A phenylalanine on the N-terminal strand of the target, an IPExxxVDY family protein from a Bacteroidota bacterium, marked one side of the site bound by a 79-residue minibinder. All structures and outcomes described here were computed, and none was measured experimentally.

Target sequence: MAKFTLDIEYDYDFNLIGLCCHARDYKICWSINNYLGFDFTRQDNLKLITKVSTSEFSFFYYEDEDAQQEYSLISNRGTGGLLLPEQKQADYFLKLSGPVSNKQMERLIGKLKELDIIITAFPIEVEHLKSKQNLLLE

Starting binder sequence: GPEKHLLTVAPSTKEDPKTGLIPAYIFLRTVDGKEYQFDFKVKKDAKEWIYKRYIRKAFRTIGLKYKSKDTEIKRITLN

Modelled complex:
Amino acid sequence: MAKFTLDIEYDYDFNLIGLCCHARDYKICWSINNYLGFDFTRQDNLKLITKVSTSEFSFFYYEDEDAQQEYSLISNRGTGGLLLPEQKQADYFLKLSGPVSNKQMERLIGKLKELDIIITAFPIEVEHLKSKQNLLLE
Amino acid sequence: GPEKHLLTVAPSTKEDPKTGLIPAYIFLRTVDGKEYQFDFKVKKDAKEWIYKRYIRKAFRTIGLKYKSKDTEIKRITLN
Repeated sequence: MAKFTLDIEYDYDFNLIGLCCHARDYKICWSINNYLGFDFTRQDNLKLITKVSTSEFSFFYYEDEDAQQEYSLISNRGTGGLLLPEQKQADYFLKLSGPVSNKQMERLIGKLKELDIIITAFPIEVEHLKSKQNLLLE
Repeated sequence: GPEKHLLTVAPSTKEDPKTGLIPAYIFLRTVDGKEYQFDFKVKKDAKEWIYKRYIRKAFRTIGLKYKSKDTEIKRITLN
């Protein structure tokens, strides 16, 4: 019997999309599900604990088993501040883990922009984010 | 042999009070009869999607893809 140790995801090998959207979390979640055929469901809020506060961020999760991809929709605006302060313009992030081509990413961004509630959607380079550890979901 | 992979998810009850994490295990018997153990840690209130991430990672580690249609999953608690 072979034995392995699995670590929590500390790699930053995922794709990140910033979303500018004035709608509330449940509205953007419903709109993405309806238009893209996704099945995001609400999870317990993502908690960010600092010395001075605890901030909570809306968090939705969807798995595409056939594509071997998982998606997280996360609010940038929490109860005590921003999840990624260096990305103030984003209201939400869409995190995509799993195999995806550049063409598939461009298509996904294009379809997100077709939603009337989404002002814009843009790819974010995770490597250079100072707060990227806040995107490691456990 | 079995037509499905057999997978058991086994969180323990022994929480580390400093971290709030519990040891957890995946035991996997693939359709070809090979057996694997995967050790990991989760928060004691970890939700189903967290365990599913570890299940997917377990299959990927041995060069397979997790599919719900070819895998039978059960859960037990280790004391």

In the starting model, the binder's third strand paired with the target backbone at Ala2, Phe4 and Leu6. The binder's first helix lay against target Phe4, Leu6 and Ile8 and also faced a surface bearing Phe59, Tyr61, Glu63 and Glu70. Each variant was made from, and compared with, the template, meaning the top-ranked design at that point. All substitutions were in the binder.

## Variant 1

T77I left the prediction essentially unchanged and was not kept. This loop position near the binder's C terminus made no persistent contact with the target as either threonine or isoleucine, so the added hydrophobicity had no partner there.

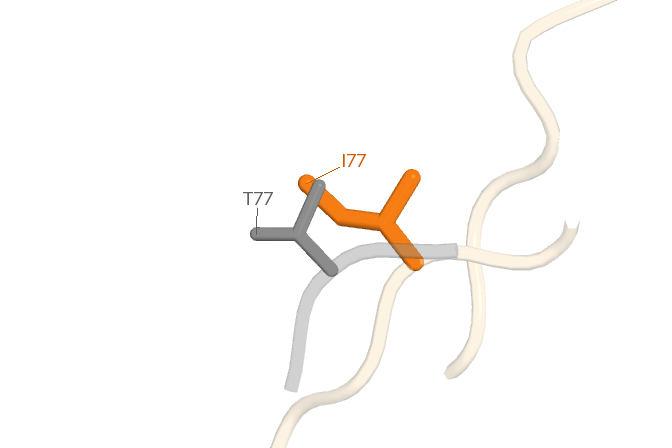
Close-up of T77I, with the old side chain in gray and the new one in orange; target residues, blue in the close-ups, are too distant to appear here. Only one of the repeated predictions is pictured each time, with dashes for its possible hydrogen bonds; the discussion ignores those that don't recur across predictions.

## Variant 2

W49R produced a large predicted gain and became the template. In the binder helix, Trp49 had rested against target Gln43, Phe59, Tyr61 and Leu137 and hydrogen-bonded to Gln43. Arg49 kept only the contacts with the aromatic Phe59 and Tyr61. Nearby, binder Arg53 gained a salt bridge to target Glu138 and no longer sat close to the like-charged target Lys95, although binder Arg53 and Arg56 lost hydrogen bonds. Arginine's flat, charged tip can lie against aromatic rings, and it may have suited this acidic neighborhood better than the bulky indole.

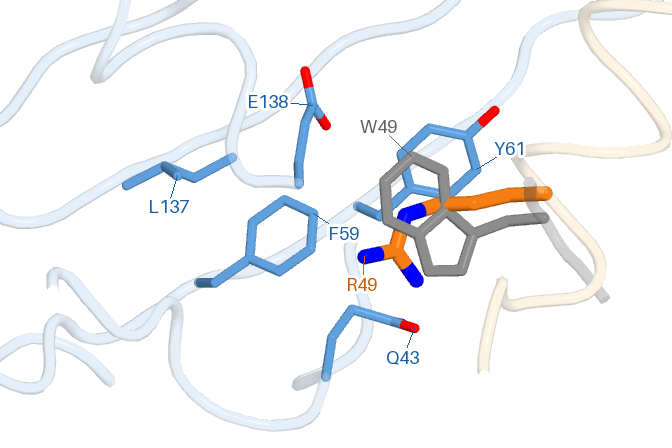
W49R with target Gln43, Phe59, Tyr61, Leu137 and Glu138.

## Variant 3

F40Y+R56Q gave a large predicted loss and was discarded. On the binder strand, Tyr40 touched target Leu6 just as Phe40 had. On the helix, Arg56 had formed salt bridges with target Glu63 and Glu70, which the shorter, neutral Gln56 only grazed. The bridge from binder Arg53 to target Glu138 also disappeared. Lost charge pairing was the likelier cause, but this variant could not separate the substitutions.

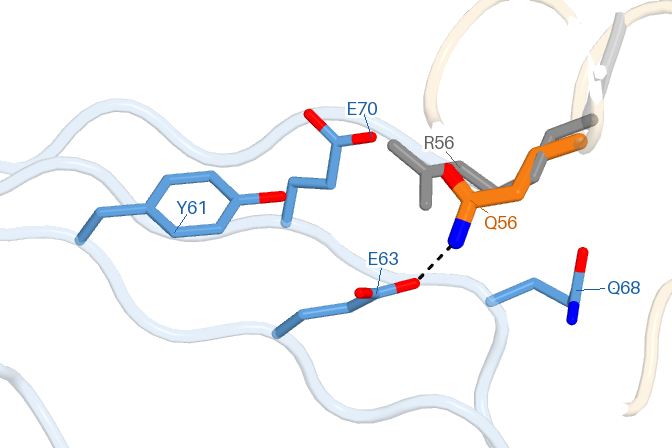
R56Q with target Tyr61, Glu63, Gln68 and Glu70.

## Variant 4

T61I was neutral in the prediction, and the template stood. Both threonine and isoleucine at this helix position leaned on target Phe4. Binder Ile62 lost its own contact with that ring, while binder Arg56 regained a hydrogen bond to target Tyr61. A greasier side chain beside Phe4 thus brought no net benefit.

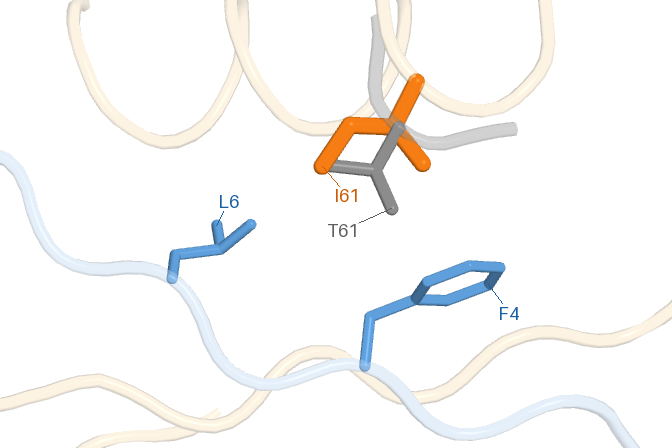
T61I with target Phe4 and Leu6.

## Variant 5

A predicted gain followed K52R, which joined W49R in the template. Lys52 and Arg52, on the binder helix, each lay against target Glu63 and formed a salt bridge with it, so the contacts alone did not explain the difference. A guanidinium group can engage a carboxylate in more ways than an amine can, which may have helped.

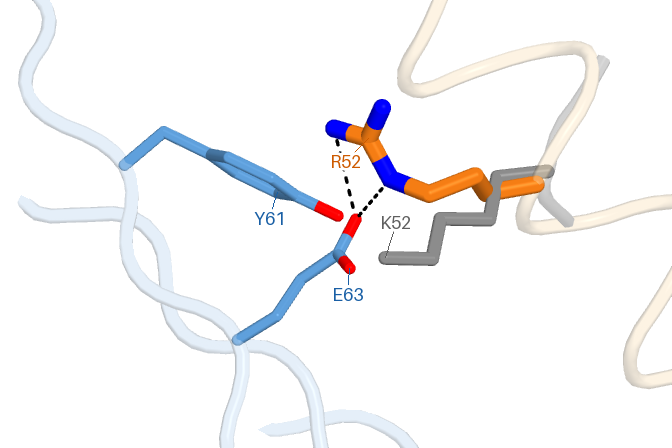
K52R with target Tyr61 and Glu63.

## Variant 6

A58L led to a predicted loss and was dropped. Ala58, in the binder helix, had only brushed target Leu6, whereas Leu58 reached target Phe4. Some contacts appeared elsewhere, including a salt bridge from binder Asp39 to target Lys3. However, binder Phe40 let go of target Leu6, and binder Arg53 and Lys57 let go of target Ile8. The larger side chain probably disturbed the fit around the target's N-terminal segment.

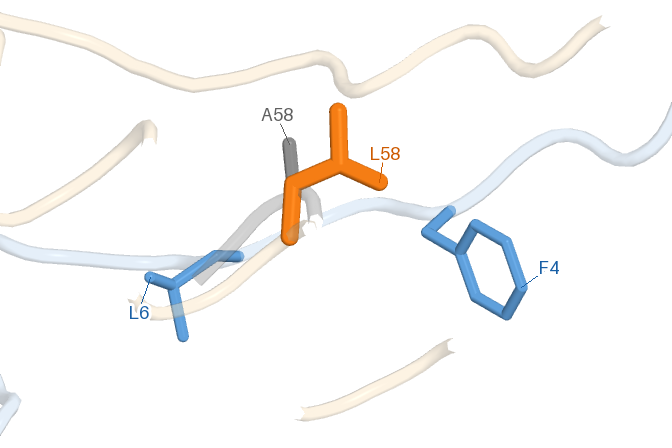
A58L with target Phe4 and Leu6.

## Variant 7

E35Y made no appreciable difference to the prediction and was not retained. Either residue at this strand position touched target Met1 and paired with target Ala2 through the backbone, an interaction that depends little on the side chain. Binder Tyr36 picked up a contact with target Phe4, to no evident advantage.

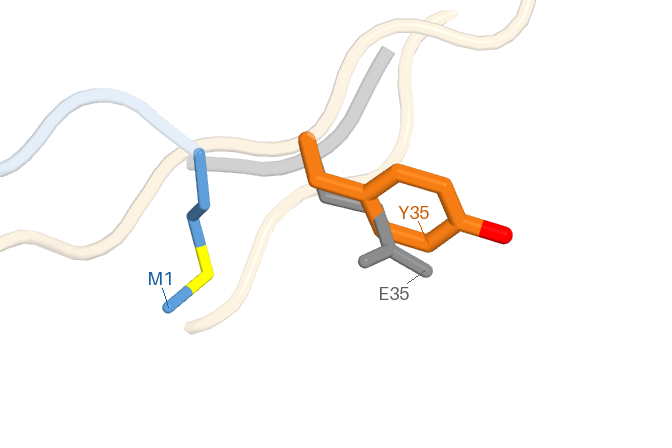
E35Y with target Met1.

## Variant 8

With K67H, the prediction stayed level and the template was unchanged. Lys67, in a binder loop, had skimmed target Glu65, and His67 was similarly marginal to Glu65 and Gln68. The lysine's charge had apparently contributed little from this distance.

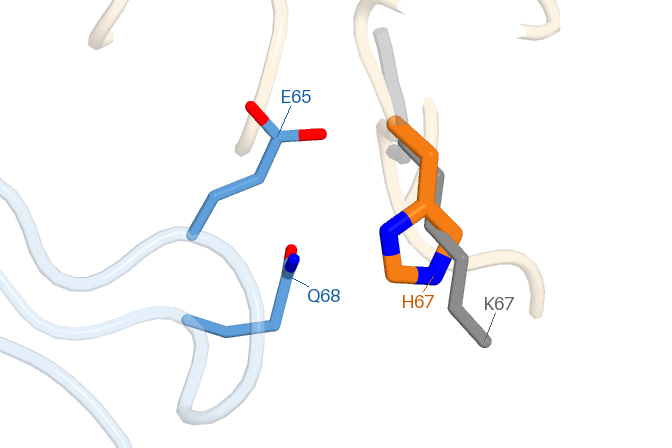
K67H with target Glu65 and Gln68.

## Variant 9

R53I caused a large predicted loss and was rejected. From the binder helix, Arg53 had touched target Ile8 and reached on to form a salt bridge with target Glu70. Ile53 preserved only the Ile8 contact. A short, wholly nonpolar side chain probably fitted poorly here because it gave up a polar interaction and could offer none in its place.

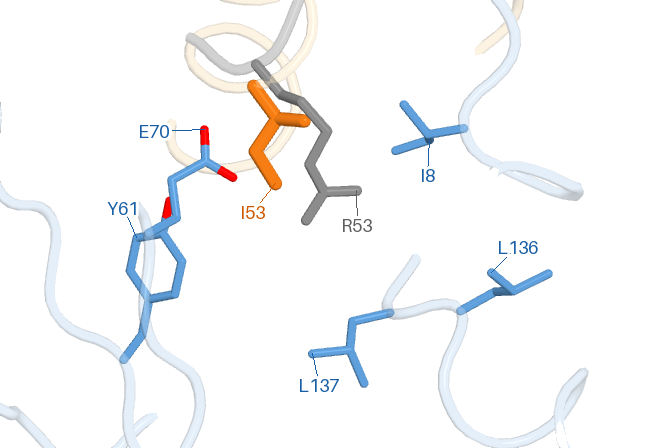
R53I with target Ile8, Tyr61, Glu70, Leu136 and Leu137.

## Variant 10

I62V had little predicted effect and was not adopted. Valine maintained the contact that isoleucine had made from the binder helix to target Phe4, suggesting that the extra carbon was dispensable.

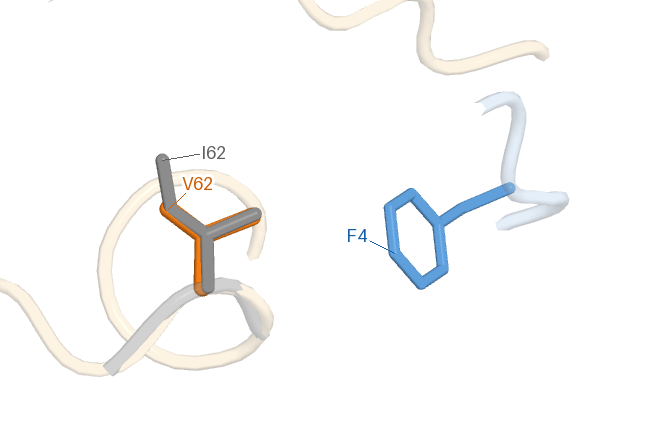
I62V with target Phe4.

## Variant 11

D39I+R49F resulted in a predicted loss, and neither substitution was kept. Ile39 preserved the strand's backbone hydrogen bonds to target Phe4 and Leu6 and added a contact with target Thr5. Phe49 still met target Phe59 and Tyr61, but could not supply the hydrogen bond that Arg49 made to the backbone of target Leu137 in the current template. Binder Arg53 and Lys57 also lost touch with target Ile8. Aromatic contact alone may have been insufficient at position 49, although D39I could have shared responsibility.

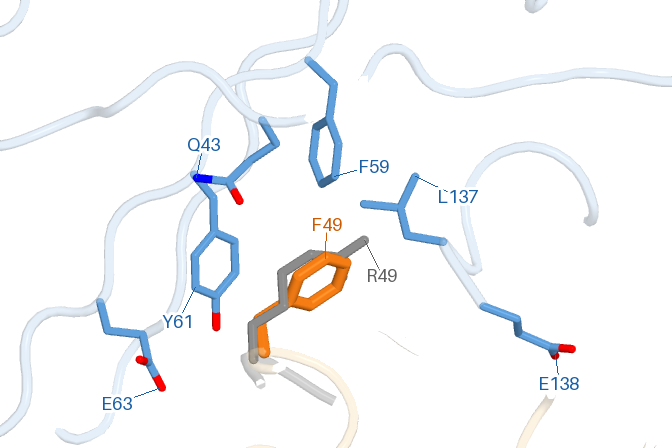
R49F with target Gln43, Phe59, Tyr61, Glu63, Leu137 and Glu138.

## Variant 12

R49K brought a large predicted loss, so arginine stayed. Lys49 kept the contact with target Tyr61 but not Phe59, and it hydrogen-bonded to the backbone of target Glu138 instead of Leu137. Binder Arg53 took up a bond to Leu137, while the salt bridge between binder Lys47 and target Asp44 broke. Because the positive charge was conserved, arginine's advantage probably also involved its reach and planar shape.

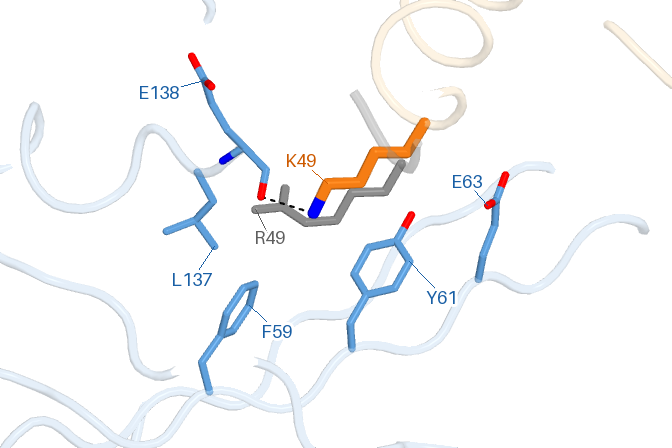
R49K with target Phe59, Tyr61, Glu63, Leu137 and Glu138.

## Variant 13

For R56Y the predicted loss was large, and the variant was set aside. Tyr56 hydrogen-bonded to target Glu63 and lay against Glu63 and Gln68, but the arginine's salt bridges to Glu63 and Glu70 were gone. Other contacts shifted: binder Lys43 paired with target Glu138, whereas binder Lys47 left target Asp44 and binder Arg49 left target Phe59. A neutral hydroxyl seemed a poor replacement for a cation between these glutamates.

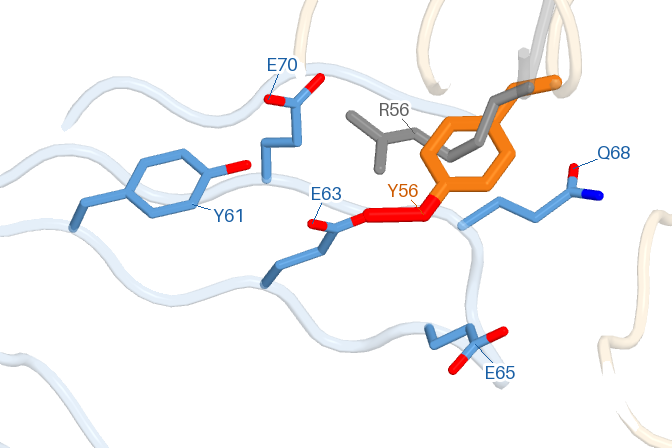
R56Y with target Tyr61, Glu63, Glu65, Gln68 and Glu70.

## Variant 14

K69F yielded neither a predicted gain nor a loss and was not carried forward. Both side chains at this binder loop position were only on the fringe of target Glu65. Binder Lys67 gained hydrogen bonds to the backbone of target Glu65 and Asp66, but these did not shift the outcome.

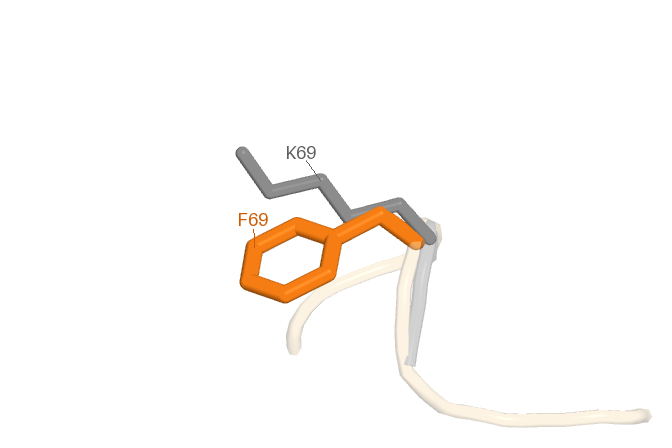
K69F, with no target residue near enough to be drawn.

## Variant 15

R56F incurred a large predicted loss and was not kept. Phe56 rested against target Glu63 but could form no salt bridge with it or with Glu70. Glutamine, tyrosine and phenylalanine had now all accompanied large losses at this position, which pointed to the positive charge as the feature that mattered.

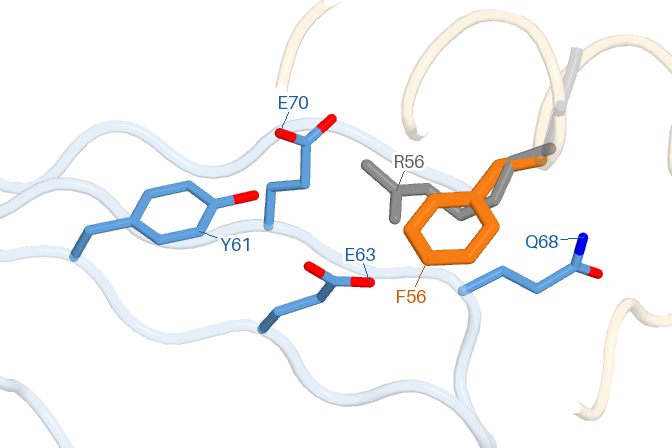
R56F with target Tyr61, Glu63, Gln68 and Glu70.

## Variant 16

R49S showed a large predicted loss, leaving the template in place. Ser49 had no lasting contact with the target, giving up both the aromatic contacts with Phe59 and Tyr61 and the hydrogen bond to Leu137. Binder Arg52 also lay less closely against target Glu63, and a new contact between binder Ile50 and target Glu138 did not compensate. Serine was presumably too short to span the gap.

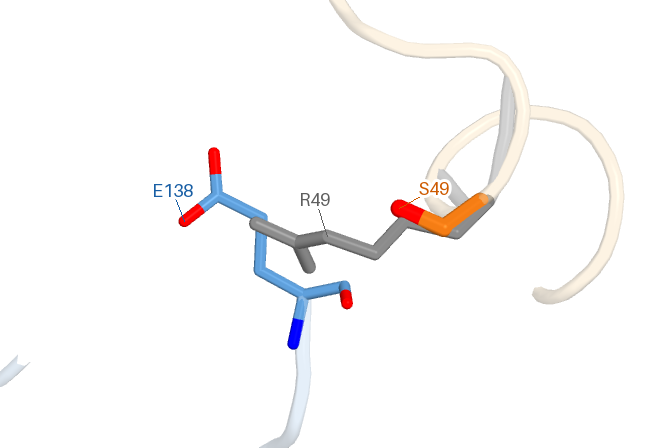
R49S with target Glu138, the old binder laid onto the new pose.

## Variant 17

L21K+R53Y delivered a predicted gain, and both substitutions entered the template. Leu21, in a binder loop, had made no stable contact with the target, whereas Lys21 formed a salt bridge with target Glu138. Tyr53 gave up the arginine's bridge to target Glu70 but kept the Ile8 contact, and it lay against and hydrogen-bonded to target Asp11. Binder Ile50 also met target Glu138, and binder Tyr54 bonded to the backbone of target Ile8, although binder Lys57 lost its Ile8 contact. Unlike isoleucine, tyrosine found a new polar partner, which may explain why the Glu70 bridge could be spared. Neither substitution was tested alone, so the credit could not be divided.

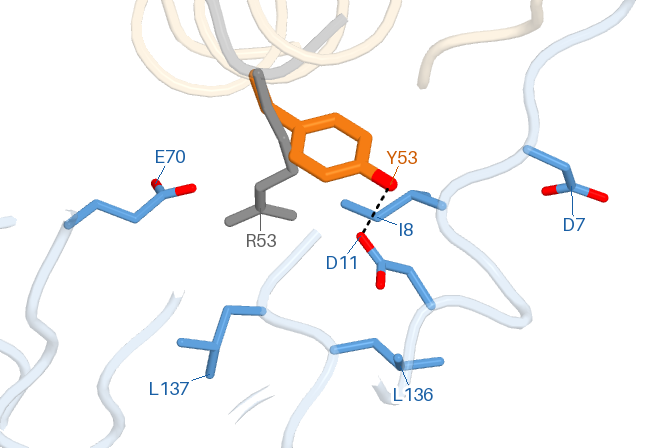
R53Y with target Asp7, Ile8, Asp11, Glu70, Leu136 and Leu137.

## Final design

The best design overall carried L21K+W49R+K52R+R53Y. It represented a large predicted gain over the start, and its interface was modelled with confidence.

Final binder sequence: GPEKHLLTVAPSTKEDPKTGKIPAYIFLRTVDGKEYQFDFKVKKDAKERIYRYYIRKAFRTIGLKYKSKDTEIKRITLN

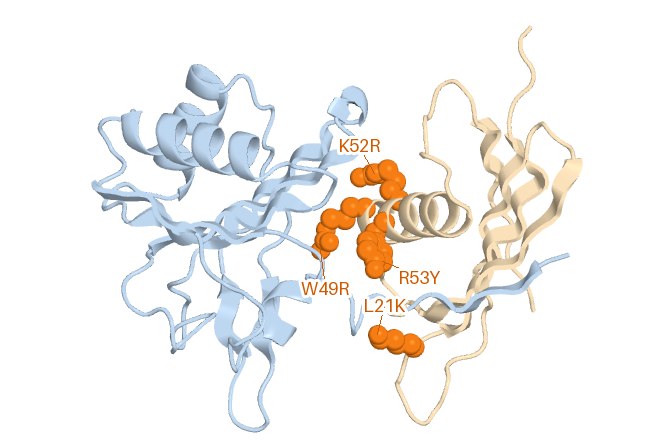
The final complex, with the target in pale blue, the binder in pale orange and side chains that differ from the start as orange spheres.

## What the predictions favored

The favored binder paired its strand at positions 35, 37 and 39 with the backbone of target Ala2, Phe4 and Leu6. Binder Phe38, Phe40, Tyr54, Thr61 and Ile62 covered target Phe4, Leu6 and Ile8. Modest changes at 61 and 62 were tolerated, but a small residue was preferred to leucine at 58.

On the helix, the predictions favored arginine at 49 against target Phe59, Tyr61 and the Leu137 backbone, at 52 against Glu63, and at 56 between Glu63 and Glu70. Position 53 appeared to need a long side chain that could touch target Ile8 and still reach an acidic residue. The best combination placed tyrosine there, bonded to target Asp11, together with lysine at 21 facing target Glu138.

The changes to avoid, by these predictions, were neutral residues at 56, isoleucine at 53, and any tested alternative to arginine at 49, even lysine. The side chains tried at 35, 67, 69 and 77 offered no predicted benefit.